The target is a bacterial nucleotidyltransferase, from a family of enzymes that transfer nucleotide groups; the chain used here may be only one domain of it.

Target sequence: MATDVSIDELKKAISTLDEALQFSQQVKNNDVQFKIARDACIQRFEYCIELSWKVSVKKLGSQTKFPKQAVREMARADLITSAEAWLDFIEARNSSSHSYDEETAKKVFIQILLFKDEVKKLVFQLGQIS

The site is mostly helical. Phe23, Val27, Ile36, Ala40 and Leu51 offer nonpolar surface, Tyr47 and the loop residue Tyr100 add aromatic rings, and Glu9, Glu19, Asp39 and Glu46 supply negative charge among positive residues such as Lys35, Arg44 and Lys54. The binder is a 73-residue minibinder: two helices joined by an acidic loop.

Starting binder: DEVDAEIASYERRMQRLSAEFHRNFEDDDDDDDDGDGDDSWRRRYRRYSYYFSRYRAYYYAYQAALERRREAQ

Backbone model:
Amino acid sequence: MATDVSIDELKKAISTLDEALQFSQQVKNNDVQFKIARDACIQRFEYCIELSWKVSVKKLGSQTKFPKQAVREMARADLITSAEAWLDFIEARNSSSHSYDEETAKKVFIQILLFKDEVKKLVFQLGQIS
Amino acid sequence: DEVDAEIASYERRMQRLSAEFHRNFEDDDDDDDDGDGDDSWRRRYRRYSYYFSRYRAYYYAYQAALERRREAQ
């Protein structure tokens, strides 16, 4: 049985990502402070992705343990409208785990900005199932 | 003076927290000896979130101290 996760935990995680994104804008003109804030955004993005697919598979009654398979199931269940976008989010998360140079961090940050809107749509759809 | 010492103290604390970010980000201490199997990602998140929250708190204190110094000039 997967570790117990909840929609409330996902909502809180999204709030912390928003907080880190706001801080990154406040410190954008200081390289050291911005990189710390961007790292926090990336870390919180990774956490939100883990919660997103784990909450979704729990709601669907799925036993999948693999995030890319979970995304395909989420799309089939109409929890998300673009499997391709969510597969890109997972790939961006994977890139940040294996390589952390400046170009990779910039590409991941773009994905975080897209993810912010998509994850809110997911939270709405998950609330419809209950 | 006192405000300059305060500013220097916040800078040192922020720098120390920045080093802790680097150490924890590169040194993945995801030890699963807790018996929960899949909870390493939550522990990692909480660990980084602790350091970031403290860093941000010192950032705001630092900014407030800089503003007090500016107003005194």
């Amino acid at each position: 049985m997967a570790t117990d996760v909840s929609i409330d935990e996902l909502k809180k995680a999204i709030s912390t990502l928003d907080e880190a994104l706001q801080f990154s804008q406040q410190v954008k003109n200081n390289d050291v402070q911005f990189k710390i804030a961007r790292d926090a955004c990336i870390q919180r993005f990774e956490y939100c992705i883990e919660l997103s697919w784990k909450v979704s598979v729990k709601k669907l009654g799925s036993q999948t343990k693999f995030p890319k398979q979970a995304v395909r199931e989420m799309a089939r269940a109409d929890l998300i409208t673009s499997a391709e976008a969510w597969l890109d989010f997972i790939e961006a998360r994977n890139s940040s785990s294996h390589s952390y140079d400046e170009e990779t961090a910039k590409k991941v940050f773009i994905q975080i900005l897209l993810f912010k809107d998509e994850v809110k749509k997911l939270v709405f759809q998950l609330g419809q199932i209950s | 003076d006192e405000v300059d010492a305060e500013i220097a103290s916040y800078e040192r604390r922020m720098q120390r927290l920045s080093a802790e970010f680097h150490r924890n980000f590169e040194d993945d201490d995801d030890d699963d000896d807790d018996g929960d199997g899949d909870d390493s990602w939550r522990r990692r998140y909480r660990r980084y979130s602790y350091y970031f929250s403290r860093y941000r708190a010192y950032y705001y204190a630092y900014q407030a101290a800089l503003e007090r110094r500016r107003e005194a000039q």

In the starting model, helix 1 reaches the target through Phe21 and Phe25, while helix 2 lays down a long strip of aromatic residues, with Arg42 facing target Glu9 and Arg56 facing target Glu19. All structures and outcomes here are computed, not measured in any experiment. Each mutant is built on the running best and compared with it.

The first mutant is Asp38Leu/Phe52Tyr, both on helix 2, and the pair is predicted to be advantageous. Asp38 had only marginal contact with target Thr3 and Lys54; Leu38 rests against Val5 and Lys54. Tyr52 keeps the neighbors of Phe52 (Ala20, Phe23, Ala40 and Arg44) and adds a hydrogen bond to target Glu19. A likely reason is that both changes add contact without giving up much, though their shares can't be separated. This mutant becomes the running best.

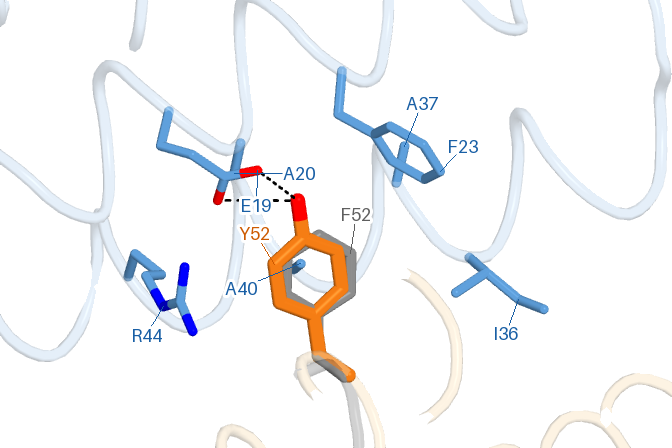
Close-up of Phe52Tyr, with the old side chain in gray, the new one in orange and target residues, including Glu19, Phe23, Ala40 and Arg44, in blue. Each close-up shows one of several predicted models, with close polar atoms joined by dashes; the text goes by what most predictions agree on, which may be fewer bonds.

Asp32Glu, in the loop between the helices, is predicted to be harmless, leaving the running best as it was. Neither side chain has a lasting contact with the target, and the negative charge is the same. The likely reason is simply that this position points at nothing on the target.

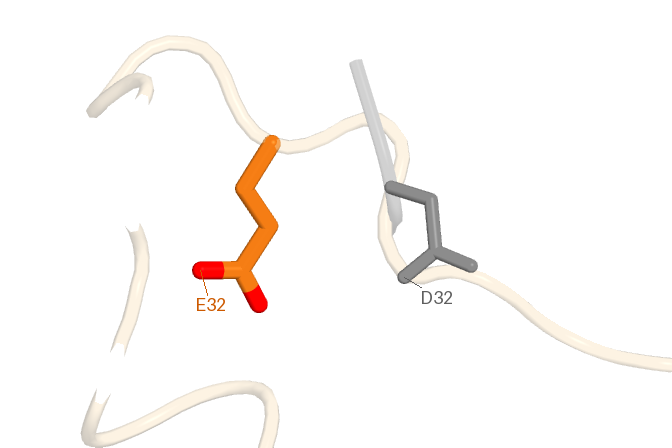
Close-up of Asp32Glu, with the old binder laid onto the new pose and no target residue close enough to be drawn.

Next comes His22Tyr/Ser49Asn, one mutation on each helix, and it is predicted to be helpful. His22 had no steady partner. Tyr22 packs against target Ile36, Asp39 and Tyr100, and its side chain hydrogen-bonds to Asp39 and to the backbone of Lys35. Asn49 keeps the hydrogen bond that Ser49 made to target Arg44. The new contacts at 22 are the likelier source of the gain, but the pair is not split. It is the new running best.

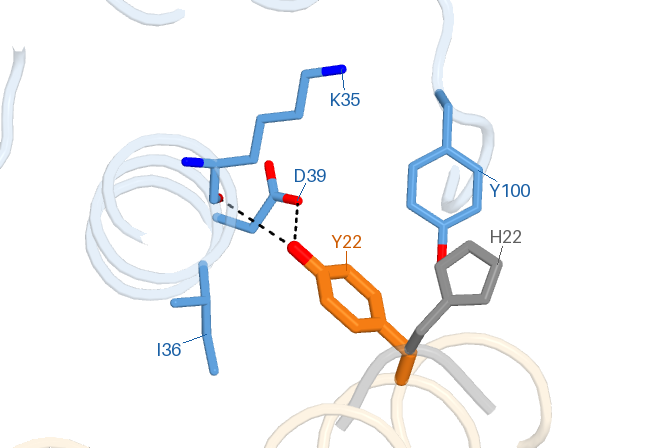
Close-up of His22Tyr, with target residues Lys35, Ile36, Asp39 and Tyr100.

The mutant Asp39Arg/Tyr60Arg, at the start and toward the end of helix 2, is predicted to be damaging and is dropped. Binder Asp39 had only a faint contact with target Thr3, and Arg39 has none that lasts. Tyr60 packed against target Phe23 and Gln26 and hydrogen-bonded to Gln26; Arg60 does neither. One plausible reading is that two positive charges are added and neither finds a partner.

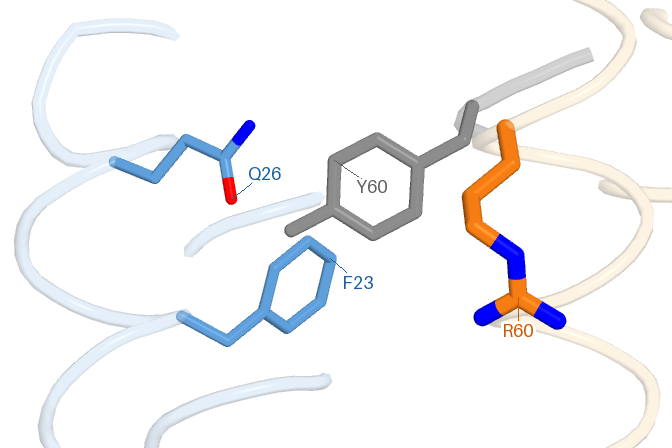
Close-up of Tyr60Arg, with target residues Phe23 and Gln26.

Phe21Asn/Tyr45Leu touches both helices and is predicted to be harmful, so the running best stands. Phe21 packed against target Ile36, Asp39 and Ala40, whereas the small, polar Asn21 holds on to nothing. Leu45 still packs against Tyr47 and picks up Gln43, but loses the hydrogen bond from Tyr45 to target Thr16. Lost nonpolar contact at 21 and lost polarity at 45 could each contribute.

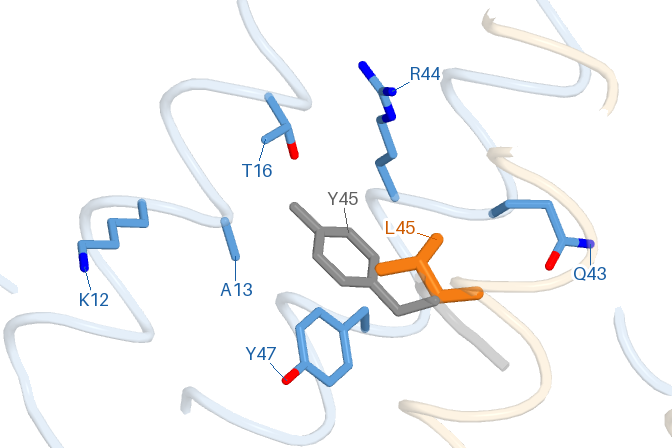
Close-up of Tyr45Leu, with target residues including Thr16, Gln43, Arg44 and Tyr47.

Arg44Leu changes the binder's own Arg44, on helix 2, and is predicted to be damaging; it is not kept. Both the arginine and the leucine only graze target Gln43, and no favorable contact is lost elsewhere. The contacts therefore don't explain the result.

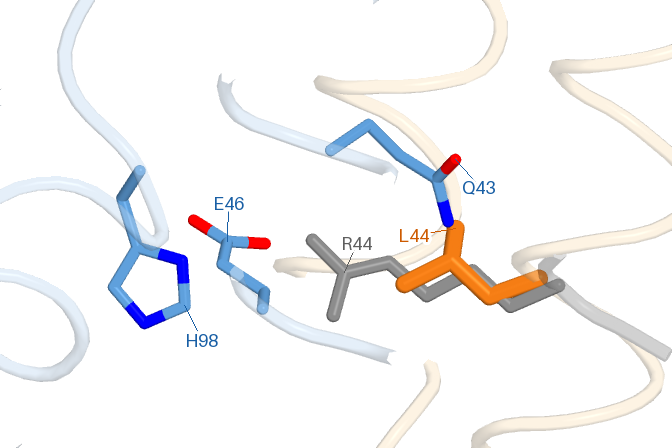
Close-up of Arg44Leu in the binder, with target residues Gln43, Glu46 and His98.

Tyr48Leu, on helix 2, is tested alone and is predicted to be advantageous. Both side chains pack against target Gln43, so the direct contact hardly changes. Around it, Tyr22 gains a hydrogen bond to the backbone of Ile36, Phe25 reaches Asp39, and Asn49 bonds to Gln43 as well as Arg44. Perhaps the smaller leucine lets its neighbors settle closer. This mutant is carried forward as the running best.

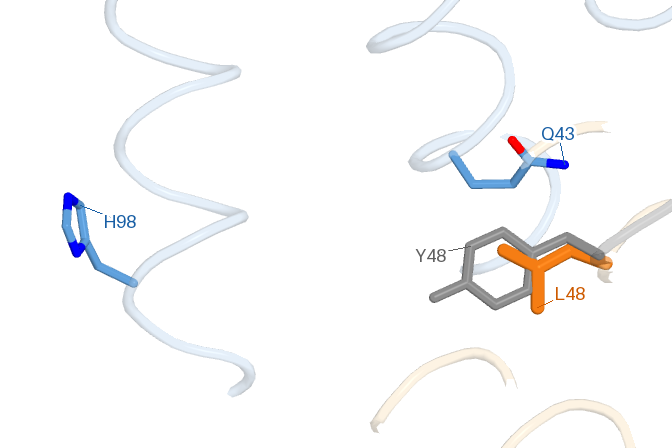
Close-up of Tyr48Leu, with target residues Gln43 and His98.

Tyr22Ala/Arg56Lys is predicted to be harmful, and neither mutation is retained. Ala22 loses every contact of Tyr22: the packing on target Ile36 and Asp39 and the hydrogen bonds to Lys35, Asp39 and the backbone of Ile36. Lys56, on helix 2, keeps both the packing on Glu19 and Phe23 and the salt bridge with Glu19. The stripped position 22 is the more likely cause, though the two mutations were not tried apart.

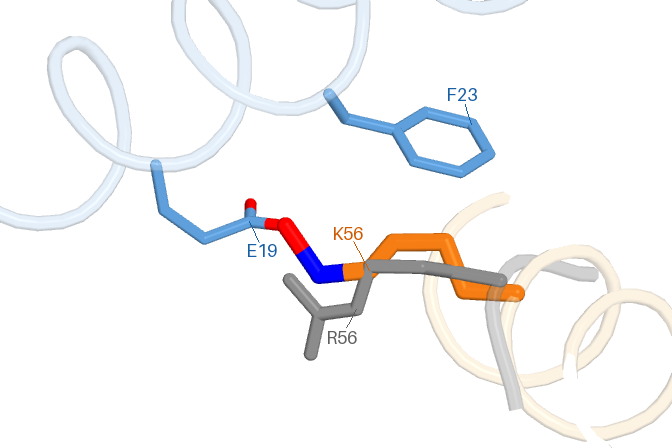
Close-up of Arg56Lys, with target residues Glu19 and Phe23.

Tyr45His/Tyr55Phe, two ring swaps on helix 2, is predicted to be damaging, so the running best is unchanged. His45 still packs against target Tyr47 and now Thr16, but no longer hydrogen-bonds to Thr16. Phe55 keeps Ile36 and adds Phe23 and Gln33, so it appears to lose nothing directly. The missing hydrogen bond at 45 is a possible reason, with the pair still unresolved.

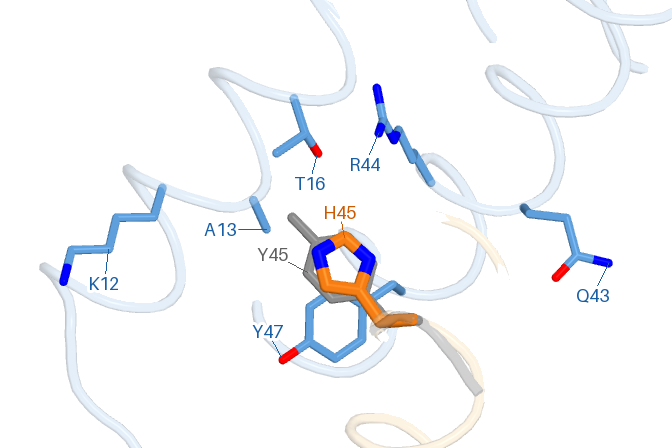
Close-up of Tyr45His, with target residues including Thr16, Arg44 and Tyr47.

Asp36Ser/Tyr45Met pairs a loop position with helix 2. It is predicted to be harmful and goes no further. The backbone of Asp36 hydrogen-bonds to target Lys54, and with Ser36 only a loose contact remains there. Met45 packs against Gln43, Arg44 and Tyr47 but cannot replace the hydrogen bond to Thr16. Contacts on helix 1 also slip, including Phe21 on Ile36. A weaker polar network is a reasonable guess, from either mutation.

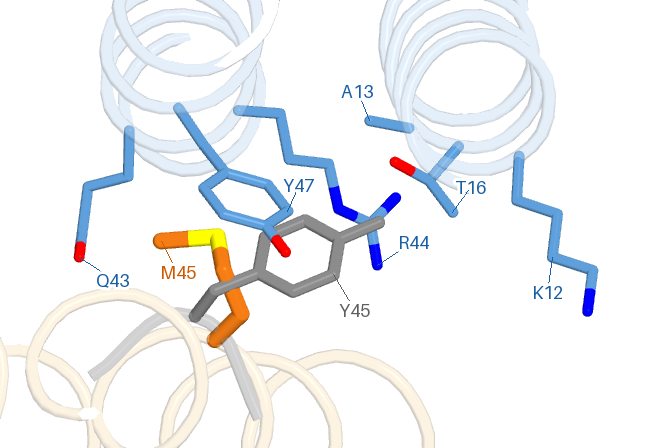
Close-up of Tyr45Met, with target residues including Thr16, Gln43, Arg44 and Tyr47.

For Phe25Arg/Tyr55Phe, one mutation per helix, the prediction is tolerated, with no real change from the running best. Arg25 gives up Asp39 but keeps Tyr100, and gains a salt bridge with target Glu46 and a hydrogen bond to the backbone of Ser96. Phe55 again gains Phe23 and Gln33, while Tyr22 loses its packing on Ile36. Gains and losses may roughly cancel.

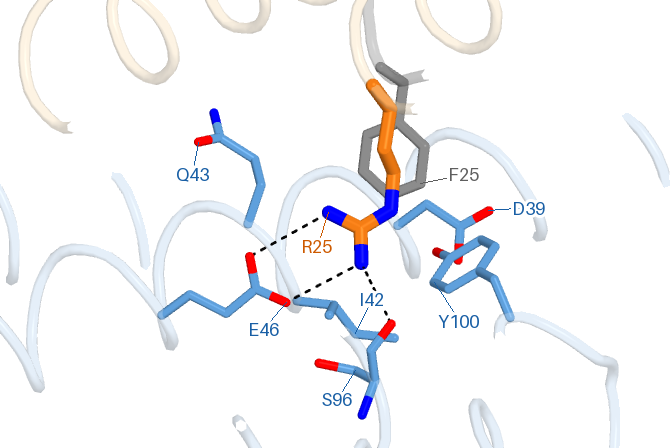
Close-up of Phe25Arg in the double mutant with Tyr55Phe, with target residues including Asp39, Glu46, Ser96 and Tyr100.

Arg42Ala/Tyr60Ser trims two helix 2 side chains and is predicted to be harmless, though no improvement. Ala42 loses the salt bridge with target Glu9 and the hydrogen bond to the backbone of Asp4, keeping contact with Tyr47 and adding Thr3. Ser60 loses the hydrogen bond to Gln26. These polar contacts may be worth little here, perhaps because water can stand in for them.

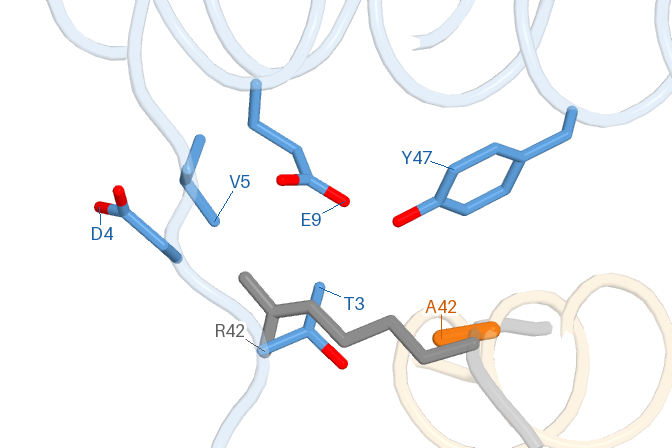
Close-up of Arg42Ala, with target residues Thr3, Asp4, Val5, Glu9 and Tyr47.

Phe25Arg on its own, on helix 1, is also predicted to be tolerated, and the running best stays. The same exchange appears: Asp39 is lost, Tyr100 is kept, and Glu46 and the backbone of Ser96 are gained. Charge pairing with Glu46 probably makes up for the lost aromatic contact.

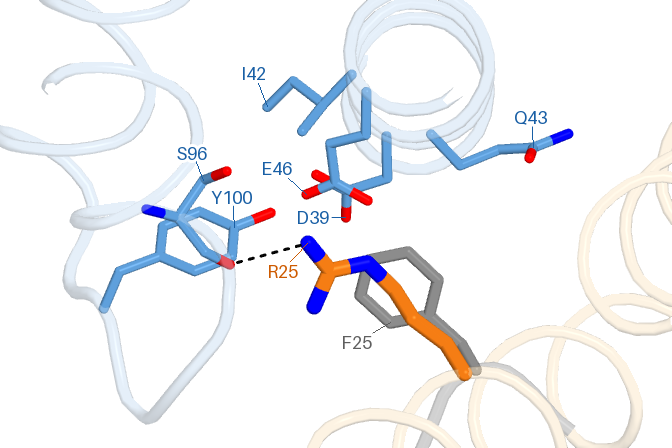
Close-up of Phe25Arg as a single mutation, with target residues including Asp39, Glu46, Ser96 and Tyr100.

Tyr45Arg/Tyr59Arg puts two arginines on helix 2 and is predicted to be damaging; the running best holds. Arg45 still packs against target Tyr47 but loses the hydrogen bond to Thr16. Arg59 keeps Phe23 and Val27 and hydrogen-bonds to Gln33. Since 59 stays well connected, the loss at 45 may matter more, but this is not isolated.

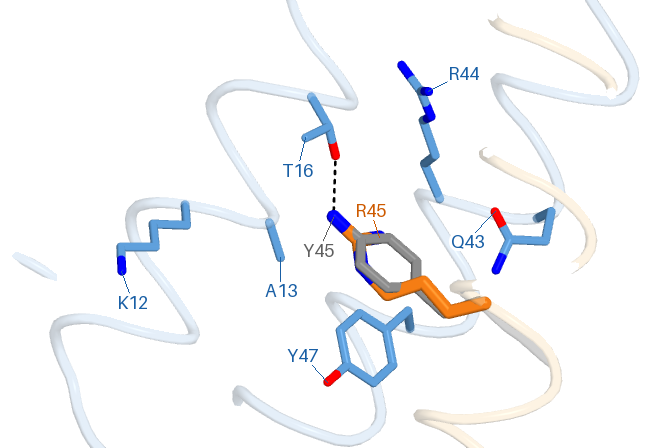
Close-up of Tyr45Arg, with target residues including Thr16, Arg44 and Tyr47.

Arg42Lys, on helix 2, is predicted to be harmless, level with the running best. Lys42 keeps the salt bridge with target Glu9 and the packing on Tyr47, gains Thr3, and loses the hydrogen bond to the backbone of Asp4. The preserved positive charge is a likely reason that so little changes.

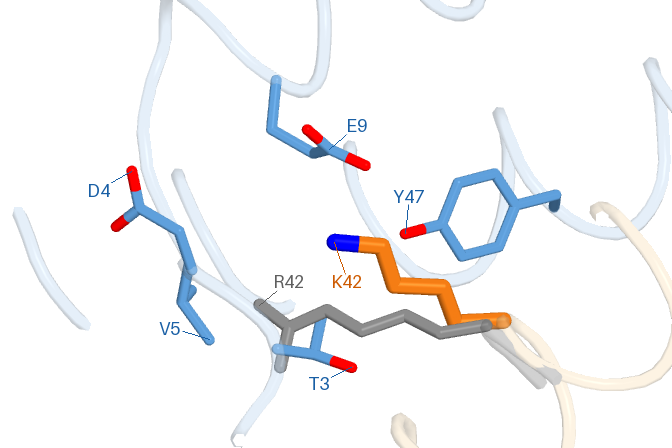
Close-up of Arg42Lys, with target residues Thr3, Asp4, Val5, Glu9 and Tyr47.

Phe21Arg/Tyr22Phe changes two neighbors on helix 1 and is predicted to be harmful, so it is set aside. Arg21 forms a salt bridge with target Asp39 but leaves Ile36. Phe22 still packs against Ile36, yet loses its hydrogen bonds to Lys35, Asp39 and the backbone of Ile36. The new charge pair apparently doesn't repay the combined losses.

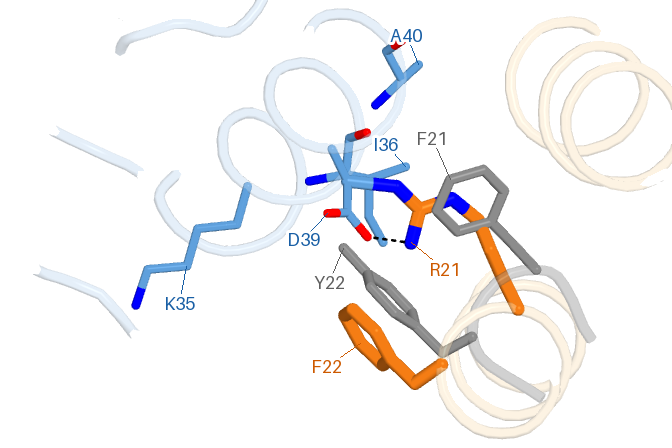
Close-up of Phe21Arg/Tyr22Phe, with target residues Lys35, Ile36, Asp39 and Ala40.

Leu38Ile/Arg56Asp, both on helix 2, is predicted to be strongly damaging, far below the running best. Ile38 keeps Val5 and trades Lys54 for Leu51, a modest change. Asp56 loses the salt bridge and packing with target Glu19 and hardly meets Phe23. Placing a negative charge where the target is already negative is the likeliest reason, though the mutations come together.

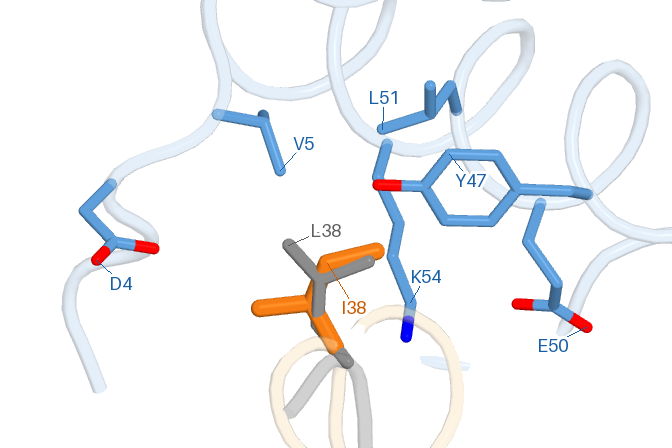
Close-up of Leu38Ile, with target residues including Val5, Leu51 and Lys54.

The overall best is therefore the Tyr48Leu mutant, which also carries Asp38Leu, Phe52Tyr, His22Tyr and Ser49Asn. It is predicted to be far better than the starting binder, with a confidently modelled interface.

Final binder: DEVDAEIASYERRMQRLSAEFYRNFEDDDDDDDDGDGLDSWRRRYRRLNYYYSRYRAYYYAYQAALERRREAQ

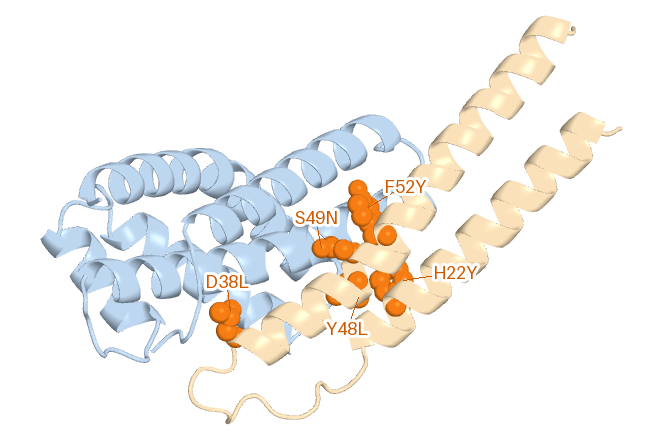
The whole final complex, with the target in pale blue, the binder in pale orange and the side chains that differ from the start as orange spheres.

On helix 1, the predictions favor an aromatic residue at 21 against target Ile36 and a tyrosine at 22, which combines packing on Ile36 with hydrogen bonds around Lys35 and Asp39. Asparagine or arginine at 21, and alanine or phenylalanine at 22, appear only in losing pairs. Position 25 is freer: phenylalanine and arginine score alike.

On helix 2, they favor tyrosine at 45, near Thr16 and Tyr47. Leucine, histidine, methionine and arginine all come out worse there, although always alongside another mutation. Leucine at 48 is preferred to tyrosine in a clean comparison, and leucine at 38, tyrosine at 52 and asparagine at 49 belong to winning pairs. A positive residue at 56 suits Glu19, and aspartate there is best avoided. Arginine at 44 is worth keeping, for reasons the contacts don't show. Position 42 accepts lysine and, in one pair, alanine, while 55 seems to accept phenylalanine. At 60, serine is tolerated in one pair and arginine falls in a losing one. Overall, the predictions favor aromatic side chains that can also hydrogen-bond, and warn against polar or charged replacements that abandon the nonpolar patch around Ile36.